# Editing a nanobody against a Streptomyces acyl carrier protein

The target is an acyl carrier protein from Streptomyces, one of a family that carries growing acyl chains between biosynthetic enzymes. The site considered here spans helices and adjoining loops, with both hydrophobic and charged side chains.

Target sequence: MYEKVKSLLTDVFKVPEDQITPESTLEMLGLDSLAAVEFALALEKDFGVEVSDDEVVELERLDKIVDLVESRVRAA

Starting nanobody: QVQLQESGGGLVQAGGSLRLSCVASGRISDDDLTVWFRQAPGKERKFVAAIRGGETKYAESVKGRFTISRDNAKNTVHLQMNSLKPEDTAVYYCHSGPYGGYESYWGKGTQVTVSS

Backbone model:
Amino acid sequence: MYEKVKSLLTDVFKVPEDQITPESTLEMLGLDSLAAVEFALALEKDFGVEVSDDEVVELERLDKIVDLVESRVRAA
Amino acid sequence: QVQLQESGGGLVQAGGSLRLSCVASGRISDDDLTVWFRQAPGKERKFVAAIRGGETKYAESVKGRFTISRDNAKNTVHLQMNSLKPEDTAVYYCHSGPYGGYESYWGKGTQVTVSS
Repeated sequence: MYEKVKSLLTDVFKVPEDQITPESTLEMLGLDSLAAVEFALALEKDFGVEVSDDEVVELERLDKIVDLVESRVRAA
Repeated sequence: QVQLQESGGGLVQAGGSLRLSCVASGRISDDDLTVWFRQAPGKERKFVAAIRGGETKYAESVKGRFTISRDNAKNTVHLQMNSLKPEDTAVYYCHSGPYGGYESYWGKGTQVTVSS
């Protein structure tokens, strides 16, 4: 799951791969509040689960966002 | 370059309804993601609703009250806003673009004011 989300950040949001770690926050990766909304929508599209922009902003860290997505994919 | 025009805002009493329109000047693909945001004075811009193809998504604060829809024949996206509350007062912005590696397009916004 983490590697798929990382690929989304590099391919769609053009985040340099070497800047992405599990501990990265959206702010550290240069994503503003609009990009956070688009990121949440992209996660929903690519993984078929509900994710709100509020949840993405609240979690902040990439590893926590990935954990949320994984848990919801398993629950589907 | 695609330009977006929002319209349909205005002053309405609480409990009232408005319908916003977002008209694109250029061709929009069915795969494009169209999103409504709103920004109250002194606040950050917040997600309201999105549509892509036949799929819709809403912010929790507007579920059951707002409906987003797309008229492909008119290249227009609508936001039907019912049961309006004073906290819905904001400038509403339309954003649209191709999914996956976007140039973002924003309109100038349309003011919605809900009085008590």

Nothing here is measured: structures and effects on binding are all a model's predictions. Residues are numbered sequentially along each chain, not by an antibody scheme. Each trial edits the reference, meaning the best binder so far, and is compared with it.

## Trial 1: R52E

R52E, in CDR2, improves predicted binding. The starting nanobody has no reliable placement on the target, whereas the new glutamate forms a salt bridge with target K45. Arginine would plausibly be repelled by that lysine. The variant becomes the reference.

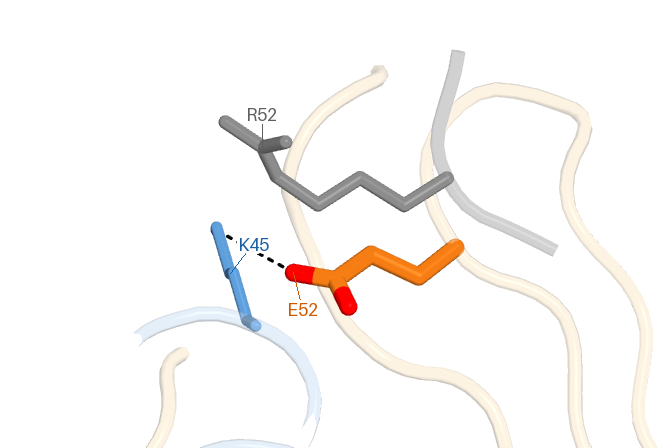
Binder edit R52E beside target K45, with the old side chain gray, the new one orange and the target blue. Throughout, dashed lines are the polar contacts of just the one model drawn; the text follows the consensus of the predictions, so the two can differ.

## Trial 2: E55F and K57F

With E55F and K57F in CDR2, predicted binding is essentially unchanged. Binder position 55, previously without a stable contact, now rests against target K45. Position 57 still lies on target L41, but trades a salt bridge to E44 and a hydrogen bond to the V51 backbone for packing against E44. Gains and losses may cancel, and neither edit is kept.

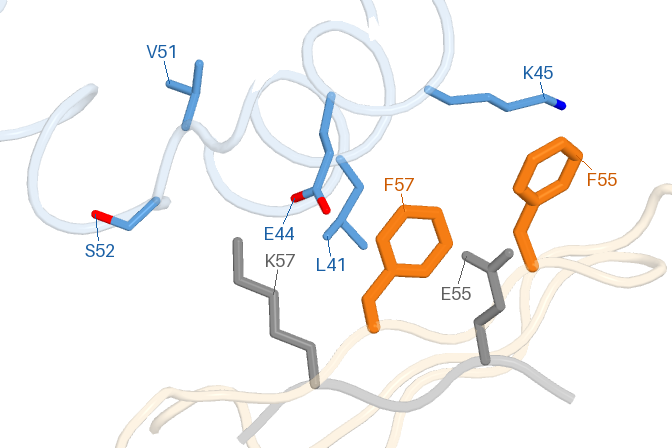
Binder edits E55F and K57F with target L41, E44, K45, V51 and S52.

## Trial 3: G101Y

G101Y, in CDR3, leaves predicted affinity about the same. Neither glycine nor tyrosine engages the target consistently, although neighboring binder Y102 gains contact with target L34. The reference stands.

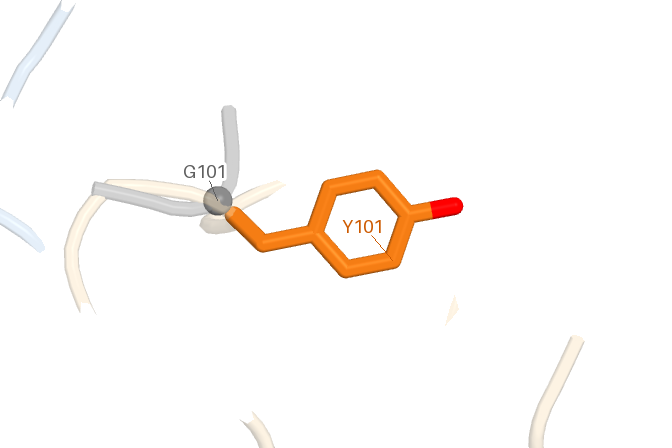
Binder edit G101Y, with no target residue near enough to draw.

## Trial 4: G100Q

Predicted affinity falls with G100Q in CDR3. The glycine backbone hydrogen-bonds to target E38, while the glutamine variant cannot be placed reliably. A side chain may crowd this part of the loop or alter its shape, and glycine is retained.

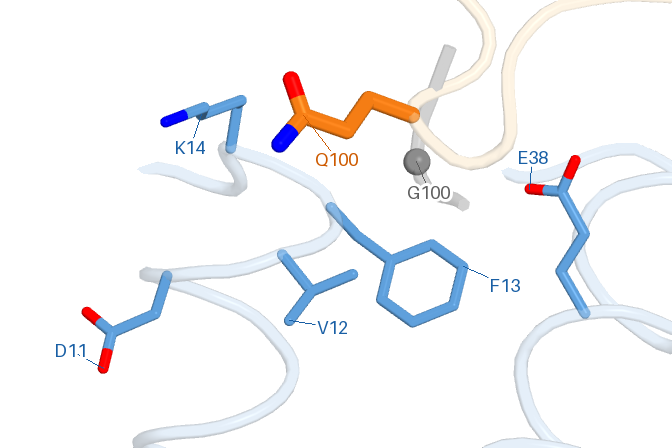
Binder edit G100Q with target D11, V12, F13, K14 and E38.

## Trial 5: G101H

G101H makes no appreciable difference to predicted binding. Where glycine has no lasting contact, histidine only grazes target L34 and E38. Like the tyrosine result, this suggests a tolerant position at the interface's edge. The edit is dropped.

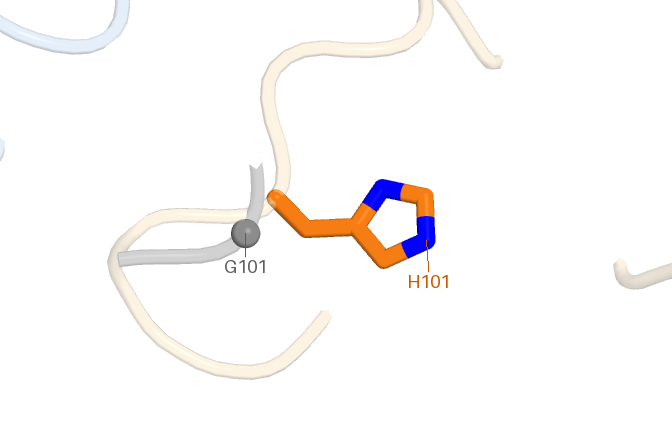
Binder edit G101H, drawn without target residues.

## Trial 6: H95W

H95W, in CDR3, is predicted to impair binding. Histidine sits against target L34, but with tryptophan the binding arrangement becomes uncertain. The larger double ring may not fit there, and histidine stays.

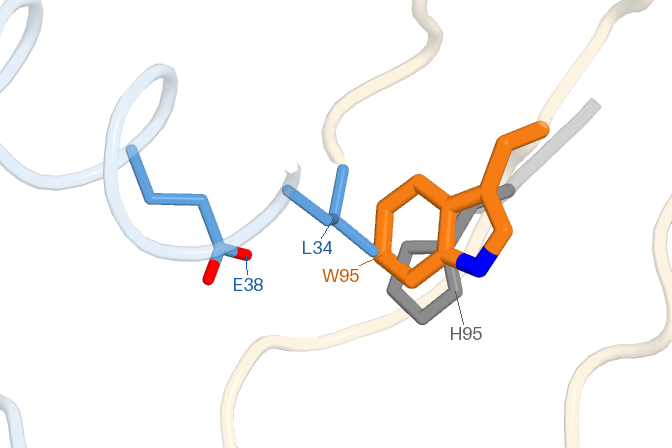
Binder edit H95W with target L34 and E38.

## Trial 7: L33Q and Y102H

Together, L33Q in CDR1 and Y102H in CDR3 reduce predicted binding. In the reference, binder L33 meets target L41, and binder Y102 lies against target F13 while hydrogen-bonding to its backbone. The variant has no dependable placement and is discarded. Lost hydrophobic surface is a plausible cause, at either position or both.

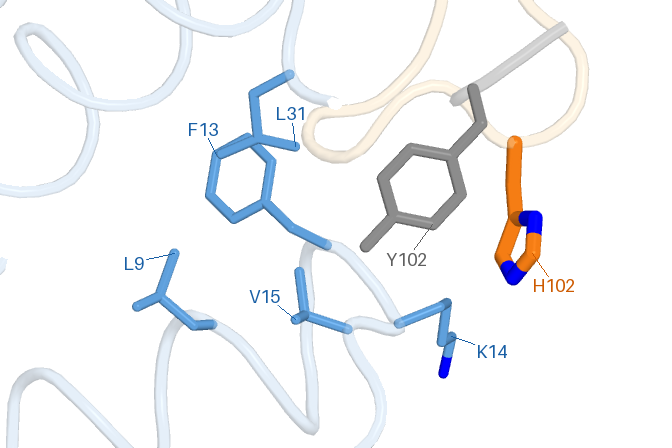
Binder edit Y102H, overlaid on the earlier design's pose, with target L9, F13, K14, V15 and L31.

## Trial 8: V35M

Predicted affinity rises sharply with V35M in CDR1. Valine just brushes target L34 and V37; methionine extends this light contact to E38 and L41, and binder K57 gains packing against target E44. A longer, flexible side chain probably follows the helix surface better, though such light contacts hardly explain the size of the gain. This is the new reference.

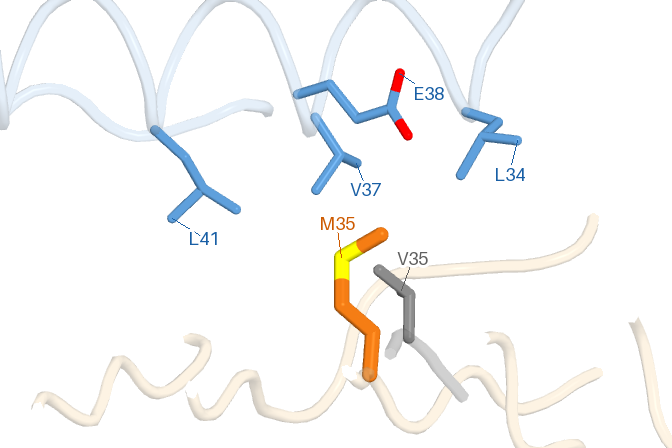
Binder edit V35M with target L34, V37, E38 and L41.

## Trial 9: Y99R

Y99R, in CDR3, greatly reduces predicted binding. Tyrosine nestles against target V12, E38, L41 and A42. Arginine gives up that packing and brings a positive charge close to target K45. Both effects probably contribute, and the edit is rejected.

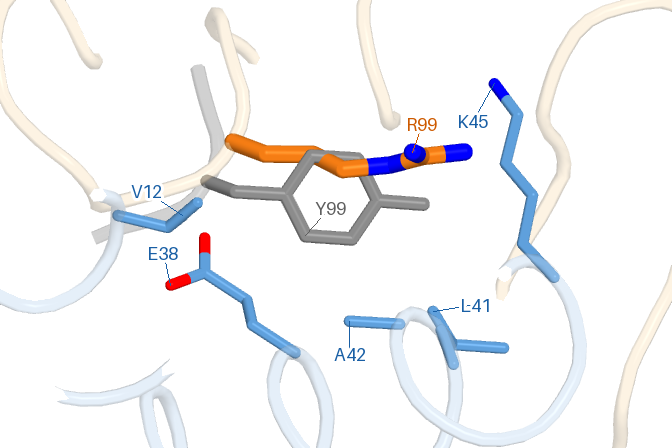
Binder edit Y99R with target V12, E38, L41, A42 and K45.

## Trial 10: L33F and K57R

The pair L33F and K57R is predicted to impair binding severely. In the reference both positions touch target L41, and the lysine also packs and forms a salt bridge with target E44. No convincing complex emerges for the variant. Since hydrophobic character and charge are preserved, size or shape may be responsible, at either position. Neither edit is kept.

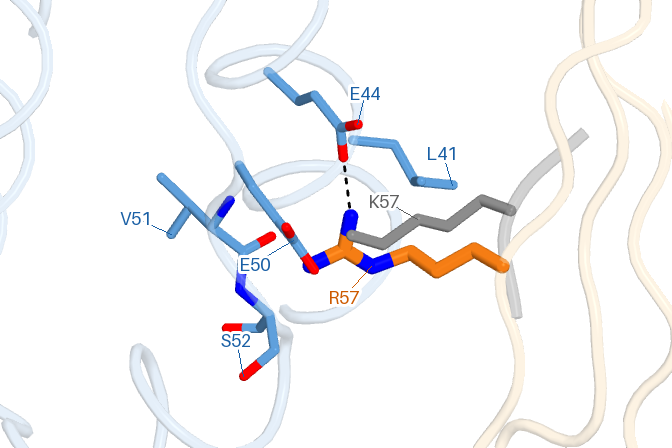
Binder edit K57R with target L41, E44, E50, V51 and S52.

## Trial 11: Y99K

With Y99K, predicted affinity falls steeply. Lysine only skims target V12, E38 and A42, and loses the tyrosine's contact with target L41. Taken with Y99R, this suggests that a flexible cation cannot replace a broad, neutral ring on this largely nonpolar patch. Tyrosine remains.

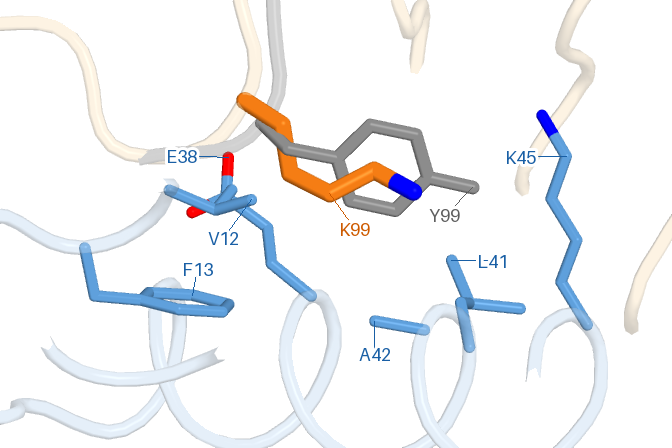
Binder edit Y99K with target V12, F13, E38, L41, A42 and K45.

## Trial 12: E55F and A59N

Combining E55F with A59N in CDR2 improves predicted binding. Neither original residue holds a stable contact. Binder F55 now covers target L41, E44 and K45, presumably using the hydrocarbon stems of the charged pair, while binder N59 hydrogen-bonds to target D54. Their contributions cannot be separated, and both enter the reference.

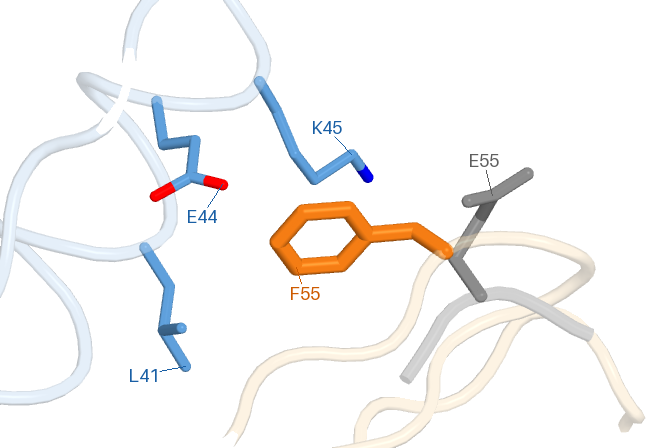
Binder edit E55F with target L41, E44 and K45.

## Trial 13: G100F

Predicted binding is reduced by G100F. The backbone hydrogen bond to target E38 survives and the ring adds contact with target F13, so the contacts do not explain the loss. As glutamine also fares worse, the loop may depend on glycine's small size or conformational freedom. The reference is retained.

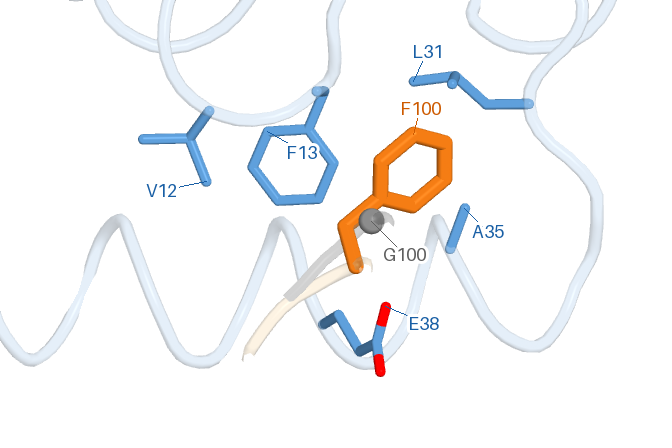
Binder edit G100F with target V12, F13, L31, A35 and E38.

## Trial 14: E52M and K57F

When E52M and K57F are made together, predicted affinity rises. Binder position 52 loses its salt bridge to target K45 but still lies along it. Position 57 loses its salt bridge to target E44, while its packing spreads from L41 and E44 to include A40, V51 and S52.

Broader packing apparently outweighs the lost charge pairs. K57F also appears in the neutral trial 2, so its value may depend on its neighbors, or methionine may supply the gain. Both edits are carried forward.

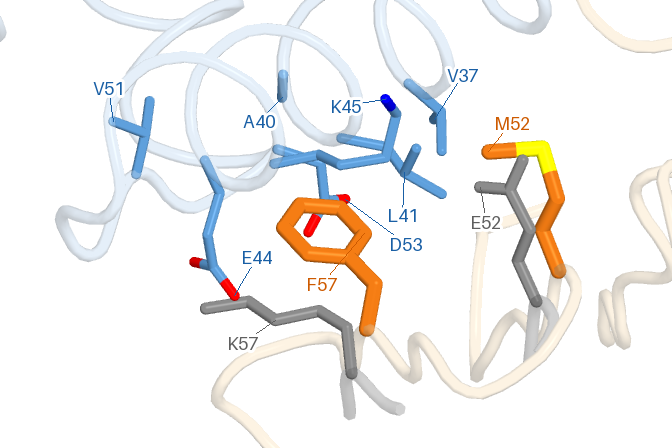
Binder edits E52M and K57F with target V37, A40, L41, E44, K45, V51 and D53.

## Trial 15: F55L and F57R

F55L with F57R strongly reduces predicted binding. Leucine keeps contact with target E44 and K45 but loses L41. Arginine forms a salt bridge to target E44 and a hydrogen bond to the V51 backbone, yet its packing shrinks to L41 alone. Several contacts with target D53 and D54 also vanish. The polar bonds seem a poor exchange for aromatic coverage, although neither edit is tested alone. Both are dropped.

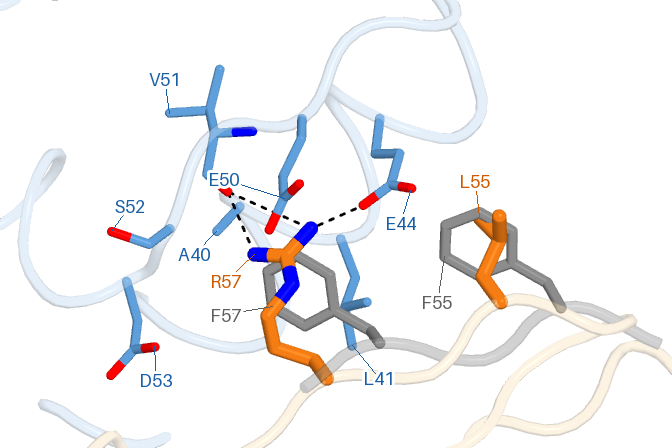
Binder edits F55L and F57R with target A40, L41, E44, E50, V51, S52 and D53.

## Trial 16: L33F and N59R

After L33F and N59R, predicted affinity falls far below that of the reference. Binder position 33 keeps target E38 but loses L41. Arginine replaces hydrogen bonds to target D53 and D54 with salt bridges, but binder F47 and K46 lose their respective contacts with those aspartates. L33F features in two large losses, which makes it suspect without isolating it. The variant is set aside.

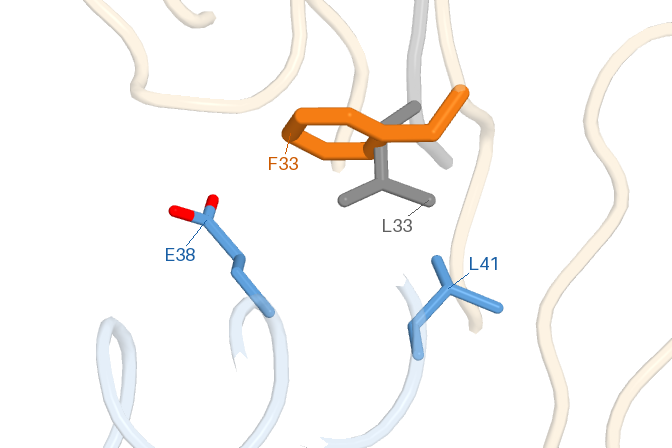
Binder edit L33F with target E38 and L41.

## The final design and what the target favors

The best design comes from trial 14. It carries V35M, R52M, E55F, K57F and A59N, and its predicted binding is greatly improved over the start.

Final nanobody: QVQLQESGGGLVQAGGSLRLSCVASGRISDDDLTMWFRQAPGKERKFVAAIMGGFTFYNESVKGRFTISRDNAKNTVHLQMNSLKPEDTAVYYCHSGPYGGYESYWGKGTQVTVSS

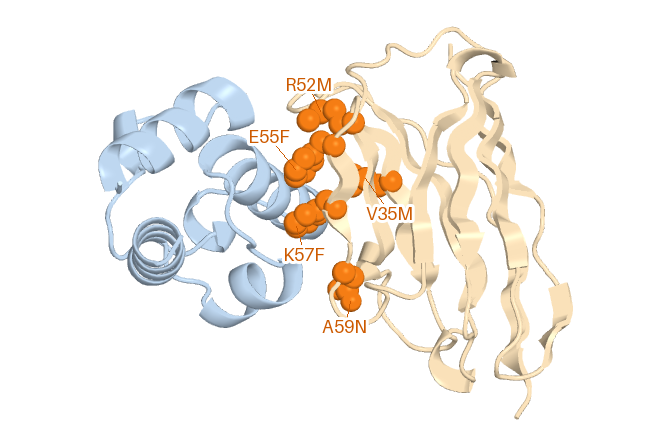
The final complex, with the target pale blue, the binder pale orange and side chains that differ from the start as orange spheres.

The predictions favor nonpolar coverage of the target's helical surface from L34 to K45. On the binder, that means methionine at 35, tyrosine at 99 and, as a group, methionine at 52 with phenylalanines at 55 and 57. Binder L33, H95 and G100 are best retained, while framework F37 and F47 add packing. Polar partners suit the adjacent acidic stretch: binder N59 meets target D53 and D54, and binder K46 and K63 pair with target D54 and E50, respectively.

The predictions disfavor positive charge near target K45, at binder 52 or 99, and extra bulk at binder 95 or 100. Replacing binder L33 also looks risky, though only paired edits test it, and the rings tried at 101 offer no clear gain. Above all, they caution against gaining salt bridges at the expense of broad packing.